A site that mixes greasy helical surface with loops and charged side chains poses a double problem: a binder must cover the hydrocarbon without stranding polar groups that give up their water. Here the site belongs to the RNA polymerase sigma factor SigS from Macrococcus, and the partner is an 87-residue helical minibinder. All structures and effects on binding below are computed, and none is measured.

Target sequence: MFEETKNKYEKLIFHLIYKYHLTYDFDEFYQMALIKLWELDQSYDPNKTPNKDHYIYTKLKFFFIDEIRKLSKRNERFILMNDDIMYHNNHFNDSYDNLTLKEIKYYLSREEYQWLTLFLKGYSMKEIAADMKVSVSTIKKYKKNAQKKLTFFYHDY

Starting binder: GDDEERQREVSELRRIAARVMRLAERLARRSRDEERERVLDRDAGRAVIIVLLRLDDGDVARLKRAIRFLSRVARRLEAMEEEERRR

Computed backbone of the complex, before any changes:
Amino acid sequence: MFEETKNKYEKLIFHLIYKYHLTYDFDEFYQMALIKLWELDQSYDPNKTPNKDHYIYTKLKFFFIDEIRKLSKRNERFILMNDDIMYHNNHFNDSYDNLTLKEIKYYLSREEYQWLTLFLKGYSMKEIAADMKVSVSTIKKYKKNAQKKLTFFYHDY
Amino acid sequence: GDDEERQREVSELRRIAARVMRLAERLARRSRDEERERVLDRDAGRAVIIVLLRLDDGDVARLKRAIRFLSRVARRLEAMEEEERRR
Repeated sequence: MFEETKNKYEKLIFHLIYKYHLTYDFDEFYQMALIKLWELDQSYDPNKTPNKDHYIYTKLKFFFIDEIRKLSKRNERFILMNDDIMYHNNHFNDSYDNLTLKEIKYYLSREEYQWLTLFLKGYSMKEIAADMKVSVSTIKKYKKNAQKKLTFFYHDY
Repeated sequence: GDDEERQREVSELRRIAARVMRLAERLARRSRDEERERVLDRDAGRAVIIVLLRLDDGDVARLKRAIRFLSRVARRLEAMEEEERRR
């Protein structure tokens, strides 16, 4: 049922609209993305692409890139994709998303982001648990949730 | 053995990602250009994604490739920071 697909991917659509600075015409881009999402849901083939989330994300991303290029061709502002890793390829075959740190903070819970920042500073799971006054088991949960949320956009094939 | 090599590479990946993030944040804080600030913030986000993607990866070759990629990003950011100090 498309309502379930819409609910599952609605935050992704919001993310892409904000990421590409399309909020000036939010309702139009949102409706276009819903139509595209519906098409992608109907055309999805698990035999060709086992990870549906990756398929949906990749196709929606390129859909928005194409729309931005059309706007840029009509002398509209074309802000971020020209500086994307697609154009600055240093030959690391990079399938990593263009998420900014601000967007990552938006997707994570406060506790997940706090774990992440302490983790990157070099603290151990035990040290982070003590600092945040939770169990190590809780810290492992924050890690797993953050991985699930953020790697939703990336899977190696 | 192999587990020890993987753990060393994961530790190195974490360290280089943290370095990228610190450099990007410093440069973005000083930037007067919104476009440049966005690019730097993307470099920081990219480092986070790569760490989370590879943290539990069993493939040492993928870990090493990720480290090499982030090392190149870090060197680029370091060069930018040095250039700004000379102005």

Mutations are always in the binder, while residues numbered above 87 belong to the target. The starting design is the first lead.

Round 1 makes I50Y and L53F in helix 2, where I50 rests on Y96 and L53 on T151 and Y154. The modelled interaction gets weaker. F53 adds Q147 and L150, but Y50 leaves Y96 and only grazes Y157. That lost packing may be the cost, though the mutations are not separated.

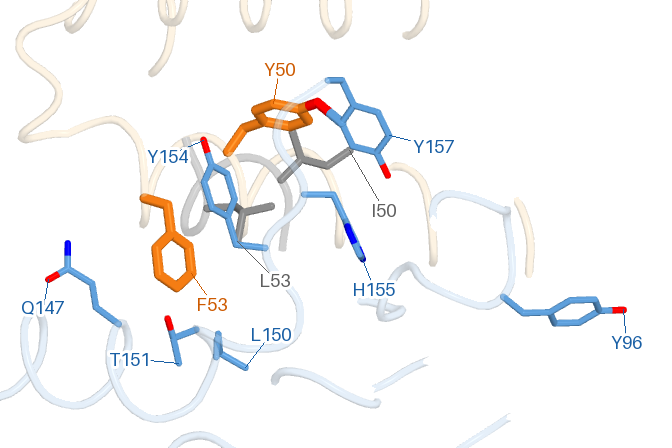
L53F and I50Y near target Y96, T151 and Y154, with old side chains gray, new ones orange and target residues blue. In every panel, a dashed line is a polar contact in that particular model; only those that persist from model to model count as bonds in the text.

Round 2 pairs R46Q with I49F on the same helix. R46 skims L99, and I49 touches I104, L150 and Y154. The variant is a better predicted binder and becomes the current lead. Q46 settles against N98, while F49 exchanges I104 for F153. A ring plausibly suits this aromatic patch, but either mutation could be responsible.

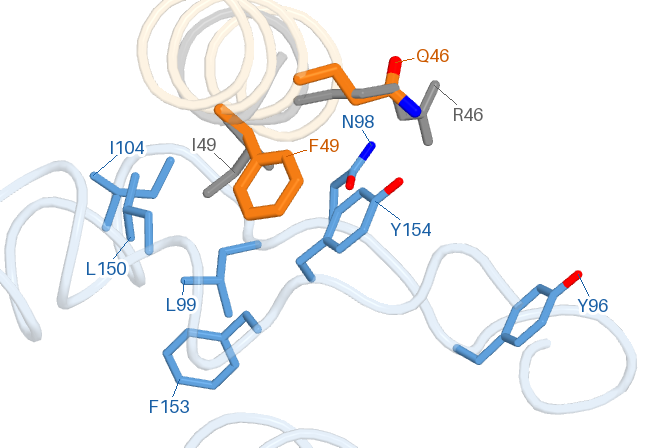
I49F and R46Q beside target N98, L150, F153 and Y154.

Round 3 tries R14Y and E35L. R14, on helix 1, lies against F119 and G122 and hydrogen-bonds to the backbone of F119 and Y123; E35 has no lasting contact. This design is expected to be a much weaker binder. Y14 still bonds to backbone, at F119 and G122, but loses Y123, and L35 touches nothing steadily. Arginine's charged, branched donor group may serve this loop better than a hydroxyl.

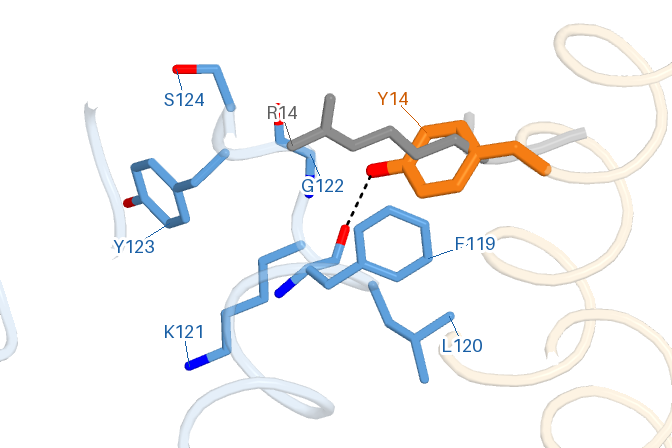
R14Y at target F119, G122 and Y123.

Round 4 combines R14Q with D56S, replacing that arginine and a loop aspartate that forms a salt bridge with K143 and a hydrogen bond with Q147. The pair is predicted to be very harmful. Q14 retains only F119, and S56 merely brushes Q147. Both shorter, neutral replacements give up polar links, a likely source of the loss.

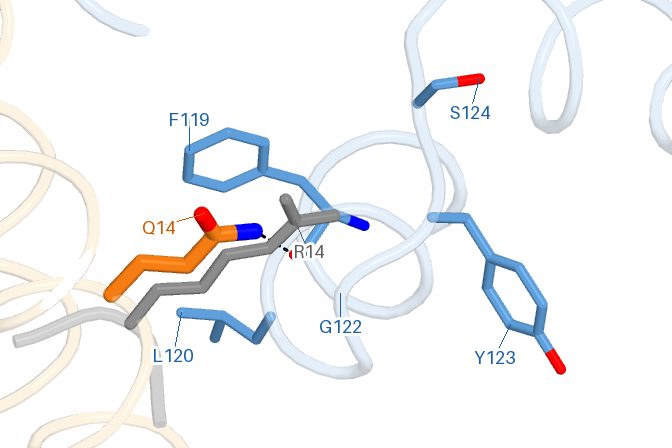
R14Q beside target F119, G122 and Y123.

Round 5 introduces D41G and F49I. D41, on helix 2, hydrogen-bonds to T100 and the backbone of L101 and K102; F49 covers L150, F153 and Y154. The result is inferior by the score. G41 keeps only a backbone-to-backbone bond with L101, and I49 touches I104 and Y154. Losing the carboxylate, a natural partner for exposed backbone amides, may matter, as may losing the ring.

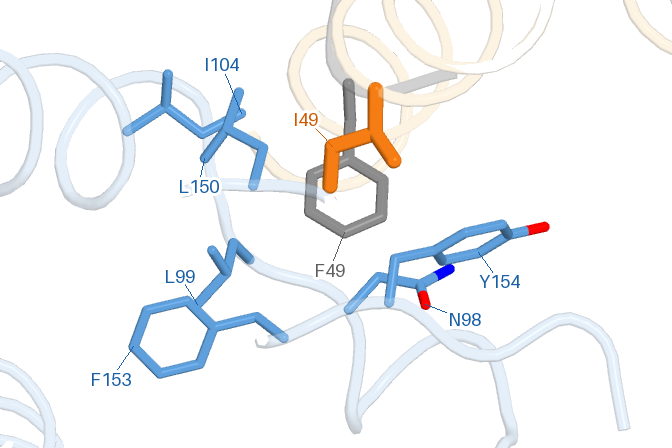
F49I among target I104, L150, F153 and Y154.

Round 6 tests R38E, at a helix 2 position without steady contact, and L55G, at a loop leucine lying on F119 and K143. A poorer predicted binder results. E38 scarcely reaches the target's H54, T58 and T100, and G55 loses contact. Glycine probably leaves nonpolar surface uncovered and loosens the loop.

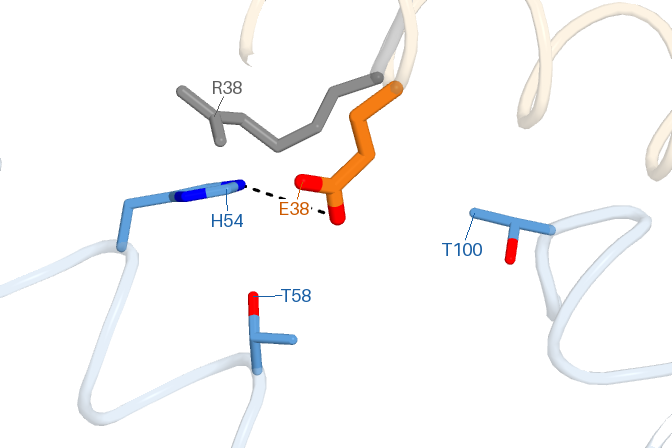
R38E near target H54, T58 and T100, with the old binder laid onto the new pose.

Round 7 brings D41E, R42L, F49N and L55I. D41 holds the T100 to K102 stretch, R42 grazes T100, F49 sits in the aromatic patch, and L55 meets F119 and K143. The modelled interaction is about unchanged, and the current lead stays. E41 preserves the backbone bonds and I55 the packing, while N49 makes little contact. New contacts, including L42 on T100 and a salt bridge from binder E37 to K102, may compensate for the ring.

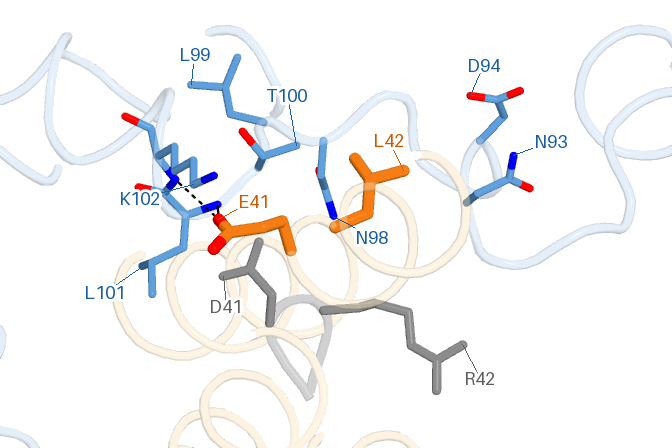
D41E and R42L along target T100, L101 and K102.

Round 8 joins V48A to L53F. On helix 2, V48 touches I104 and L116, and L53 now touches Y154. The design is superior by the score and becomes the current lead. F53 spans Q147, L150, T151 and Y154, A48 meets L120, and F49 gains L99 and I104. Since L53F also appears in round 1, context seems to matter: the smaller alanine may let both rings seat more closely.

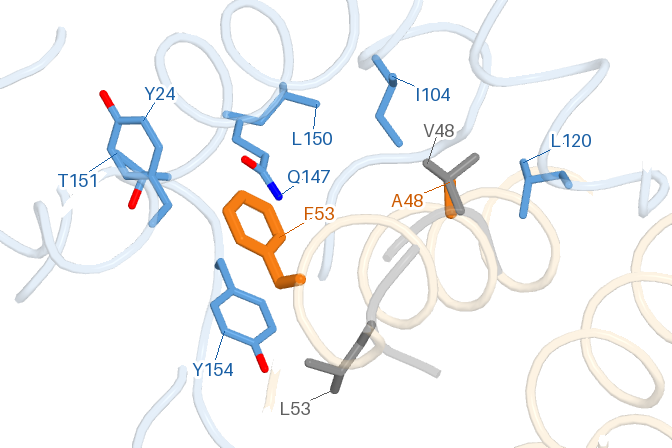
L53F and V48A with target I104, L120, L150 and Y154.

Round 9 applies F49V and F53W to those rings, which together cover L99, I104, Q147, L150, T151, F153 and Y154. The modelled interaction gets far weaker. The binder shifts, with V49 touching only I104 and W53 only T151 and Y154. Neither reaches L150, suggesting that extra bulk at one position cannot replace fit at its neighbor.

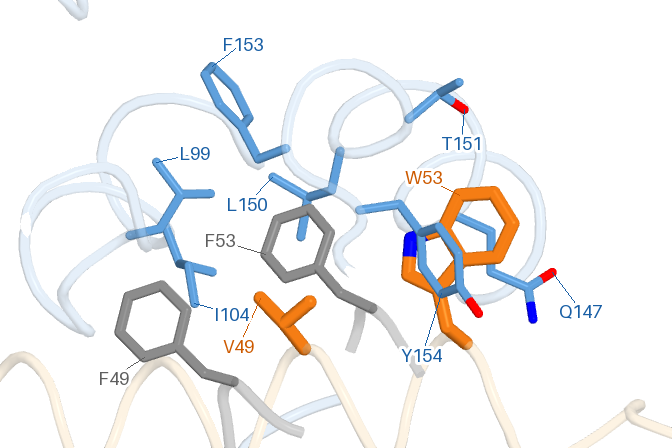
F53W and F49V around target I104, L150, T151 and Y154.

Round 10 makes A17G and A18S in helix 1, where A17 skims L120 and A18 leans on K121. These mutations are predicted to be harmful. G17 loses contact, S18 hydrogen-bonds to the L120 backbone, and A48 leaves L120. The new bond may not repay the lost packing and the lower helix propensity of both replacements.

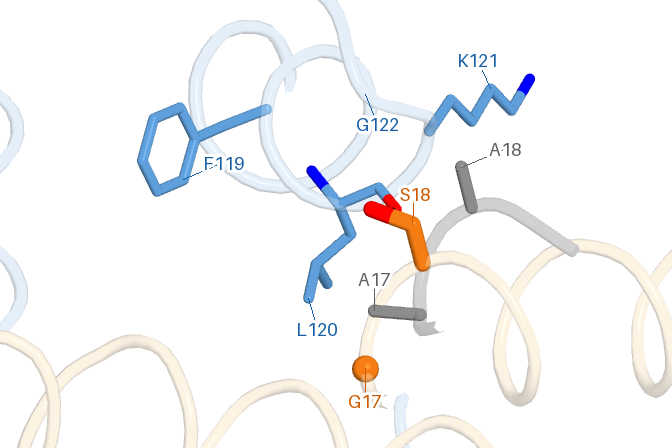
A18S and A17G next to target L120 and K121.

Round 11 tries A18Q, again facing K121, with R65M, at a helix 3 arginine bonded to the Y157 backbone. The variant is a poorer predicted binder. Q18 keeps K121 and bonds to its backbone, but M65 loses contact, and packing thins at binder positions 14, 48 and 49. As with serine, a polar group at 18 may disturb the nearby fit, although R65M could equally be responsible.

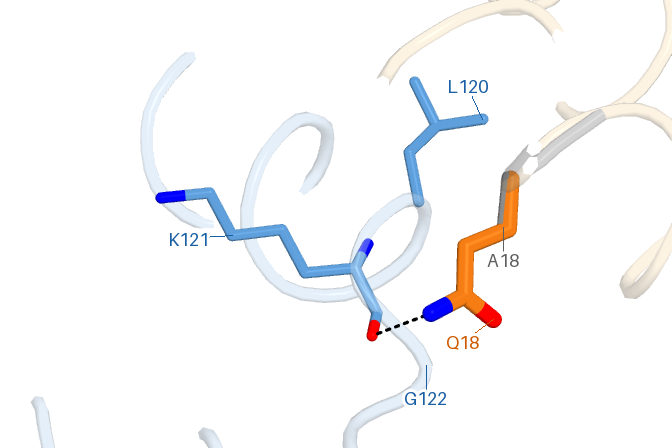
A18Q beside target K121, with the old binder laid onto the new pose.

Round 12 combines D41I and R42S. D41 lies along T100 to K102, bonding to backbone, while R42 brushes N98 to T100. The pair is predicted to be severely harmful. No reliable binding arrangement emerges, so new contacts cannot be read. Isoleucine's side chain cannot accept hydrogen bonds, a possible explanation consistent with the glycine and glutamate variants.

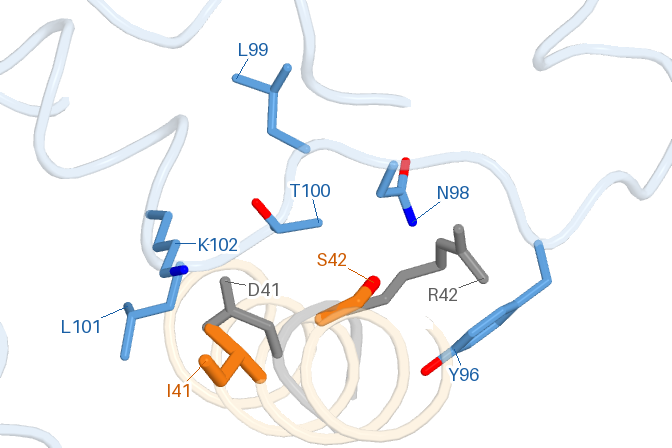
D41I and R42S near target N98 to K102, with the variant laid onto the earlier design's pose.

Round 13 makes R42T, A44F, A47E and A48Y along helix 2. R42 skims the loop, A44 touches L101, A47 grazes L120, and A48 rests on it. The variant is far inferior by the score. Its placement is too uncertain to interpret, but large rings and a charge replacing alanines could crowd this leucine-lined surface.

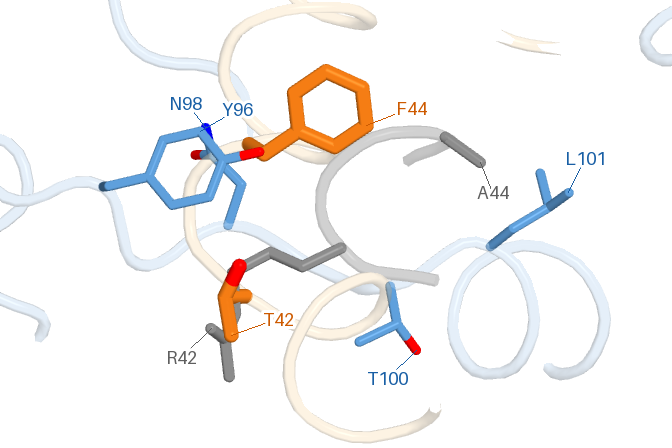
R42T and A44F near target N98, T100 and L101, with the variant laid onto the earlier design's pose.

Round 14 pairs R42V with L55W, where R42 lightly meets N98 to T100 and L55 lies on F119. This is expected to be a much weaker binder. V42 remains peripheral and W55 reaches both F119 and K143, but D56 loses its bond to Q147, and A18 and A48 lose packing. The bulky indole may displace its neighbors.

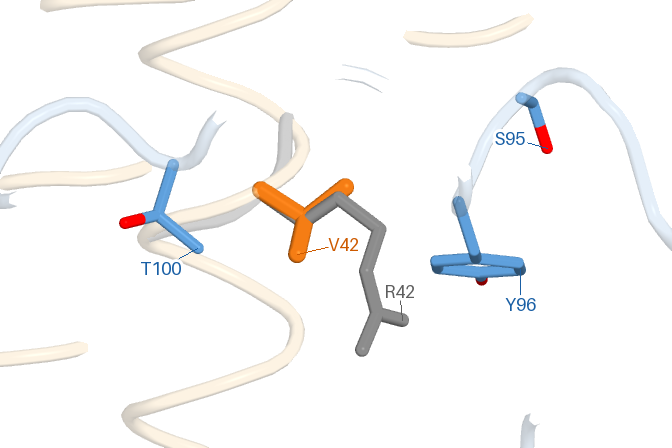
R42V near target S95, Y96 and T100, with the old binder laid onto the new pose.

Round 15 introduces L13I, A44L, I67V and S71M. Only A44 has a steady target contact, with L101. The modelled interaction gets stronger, and this becomes the current lead. L44 still meets L101, and the other replacements stay off the target. Elsewhere, R14 adds a bond to the G122 backbone and L52 regains L116. Leucine may cover L101 more fully, but adjustments within the binder could also explain the gain.

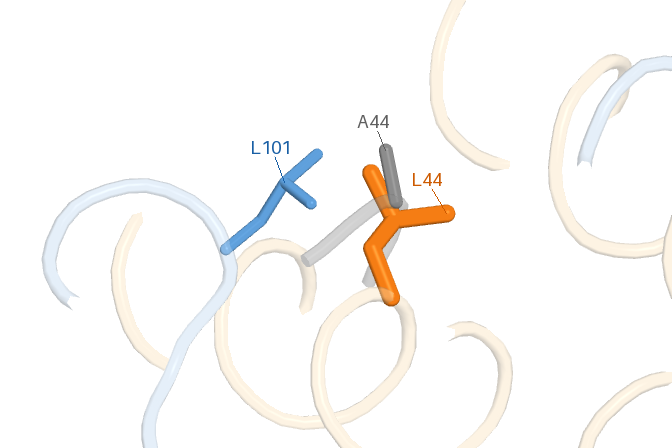
A44L against target L101.

Round 16 tests R14F and F53L. R14 bonds to the backbone of F119, G122 and Y123, and F53 spreads over Q147, L150, T151 and Y154. The result is a far poorer predicted binder. No trustworthy arrangement is found. Phenylalanine at 14 has no side-chain donors and leucine at 53 offers less surface, so either may contribute.

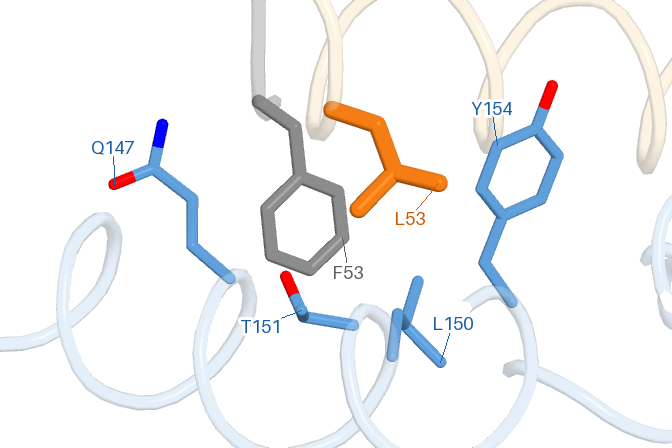
F53L beside target Q147, L150, T151 and Y154.

The best design is the round 15 lead, carrying L13I, A44L, R46Q, V48A, I49F, L53F, I67V and S71M. It is expected to be a much stronger binder than the start, and its interface is modelled with confidence.

Final binder: GDDEERQREVSEIRRIAARVMRLAERLARRSRDEERERVLDRDLGQAAFIVLFRLDDGDVARLKRAVRFLMRVARRLEAMEEEERRR

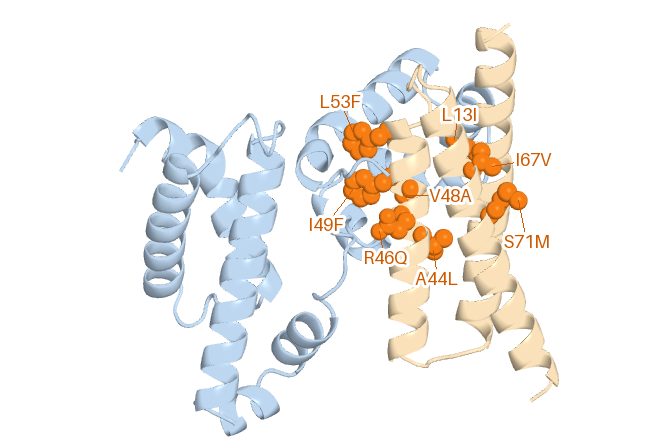
The whole final complex, with the target pale blue, the binder pale orange and side chains that differ from the start as orange spheres.

The predictions favor a nonpolar center framed by polar anchors, though every position here was changed in company with others. Phenylalanines at binder positions 49 and 53 cover the target's L150 and Y154 patch, with alanine at 48 beside them. Leucines suit 44 against L101, 52 against W115 and L116, and 55 against F119. Around this center, the favored residues are arginine at 14 for the F119 to Y123 backbone, a carboxylate at 41 for the L101 and K102 backbone, glutamine at 46 for N98, and aspartate at 56 for K143 and Q147.

The same predictions argue against stripping charge from positions 14, 41 and 56, placing glycine at 17 or 55, or making 18 polar. They also disfavor tryptophan at 53 or 55 and crowding 44 and 48 with rings. An added contact appears worthwhile only when the surrounding fit survives.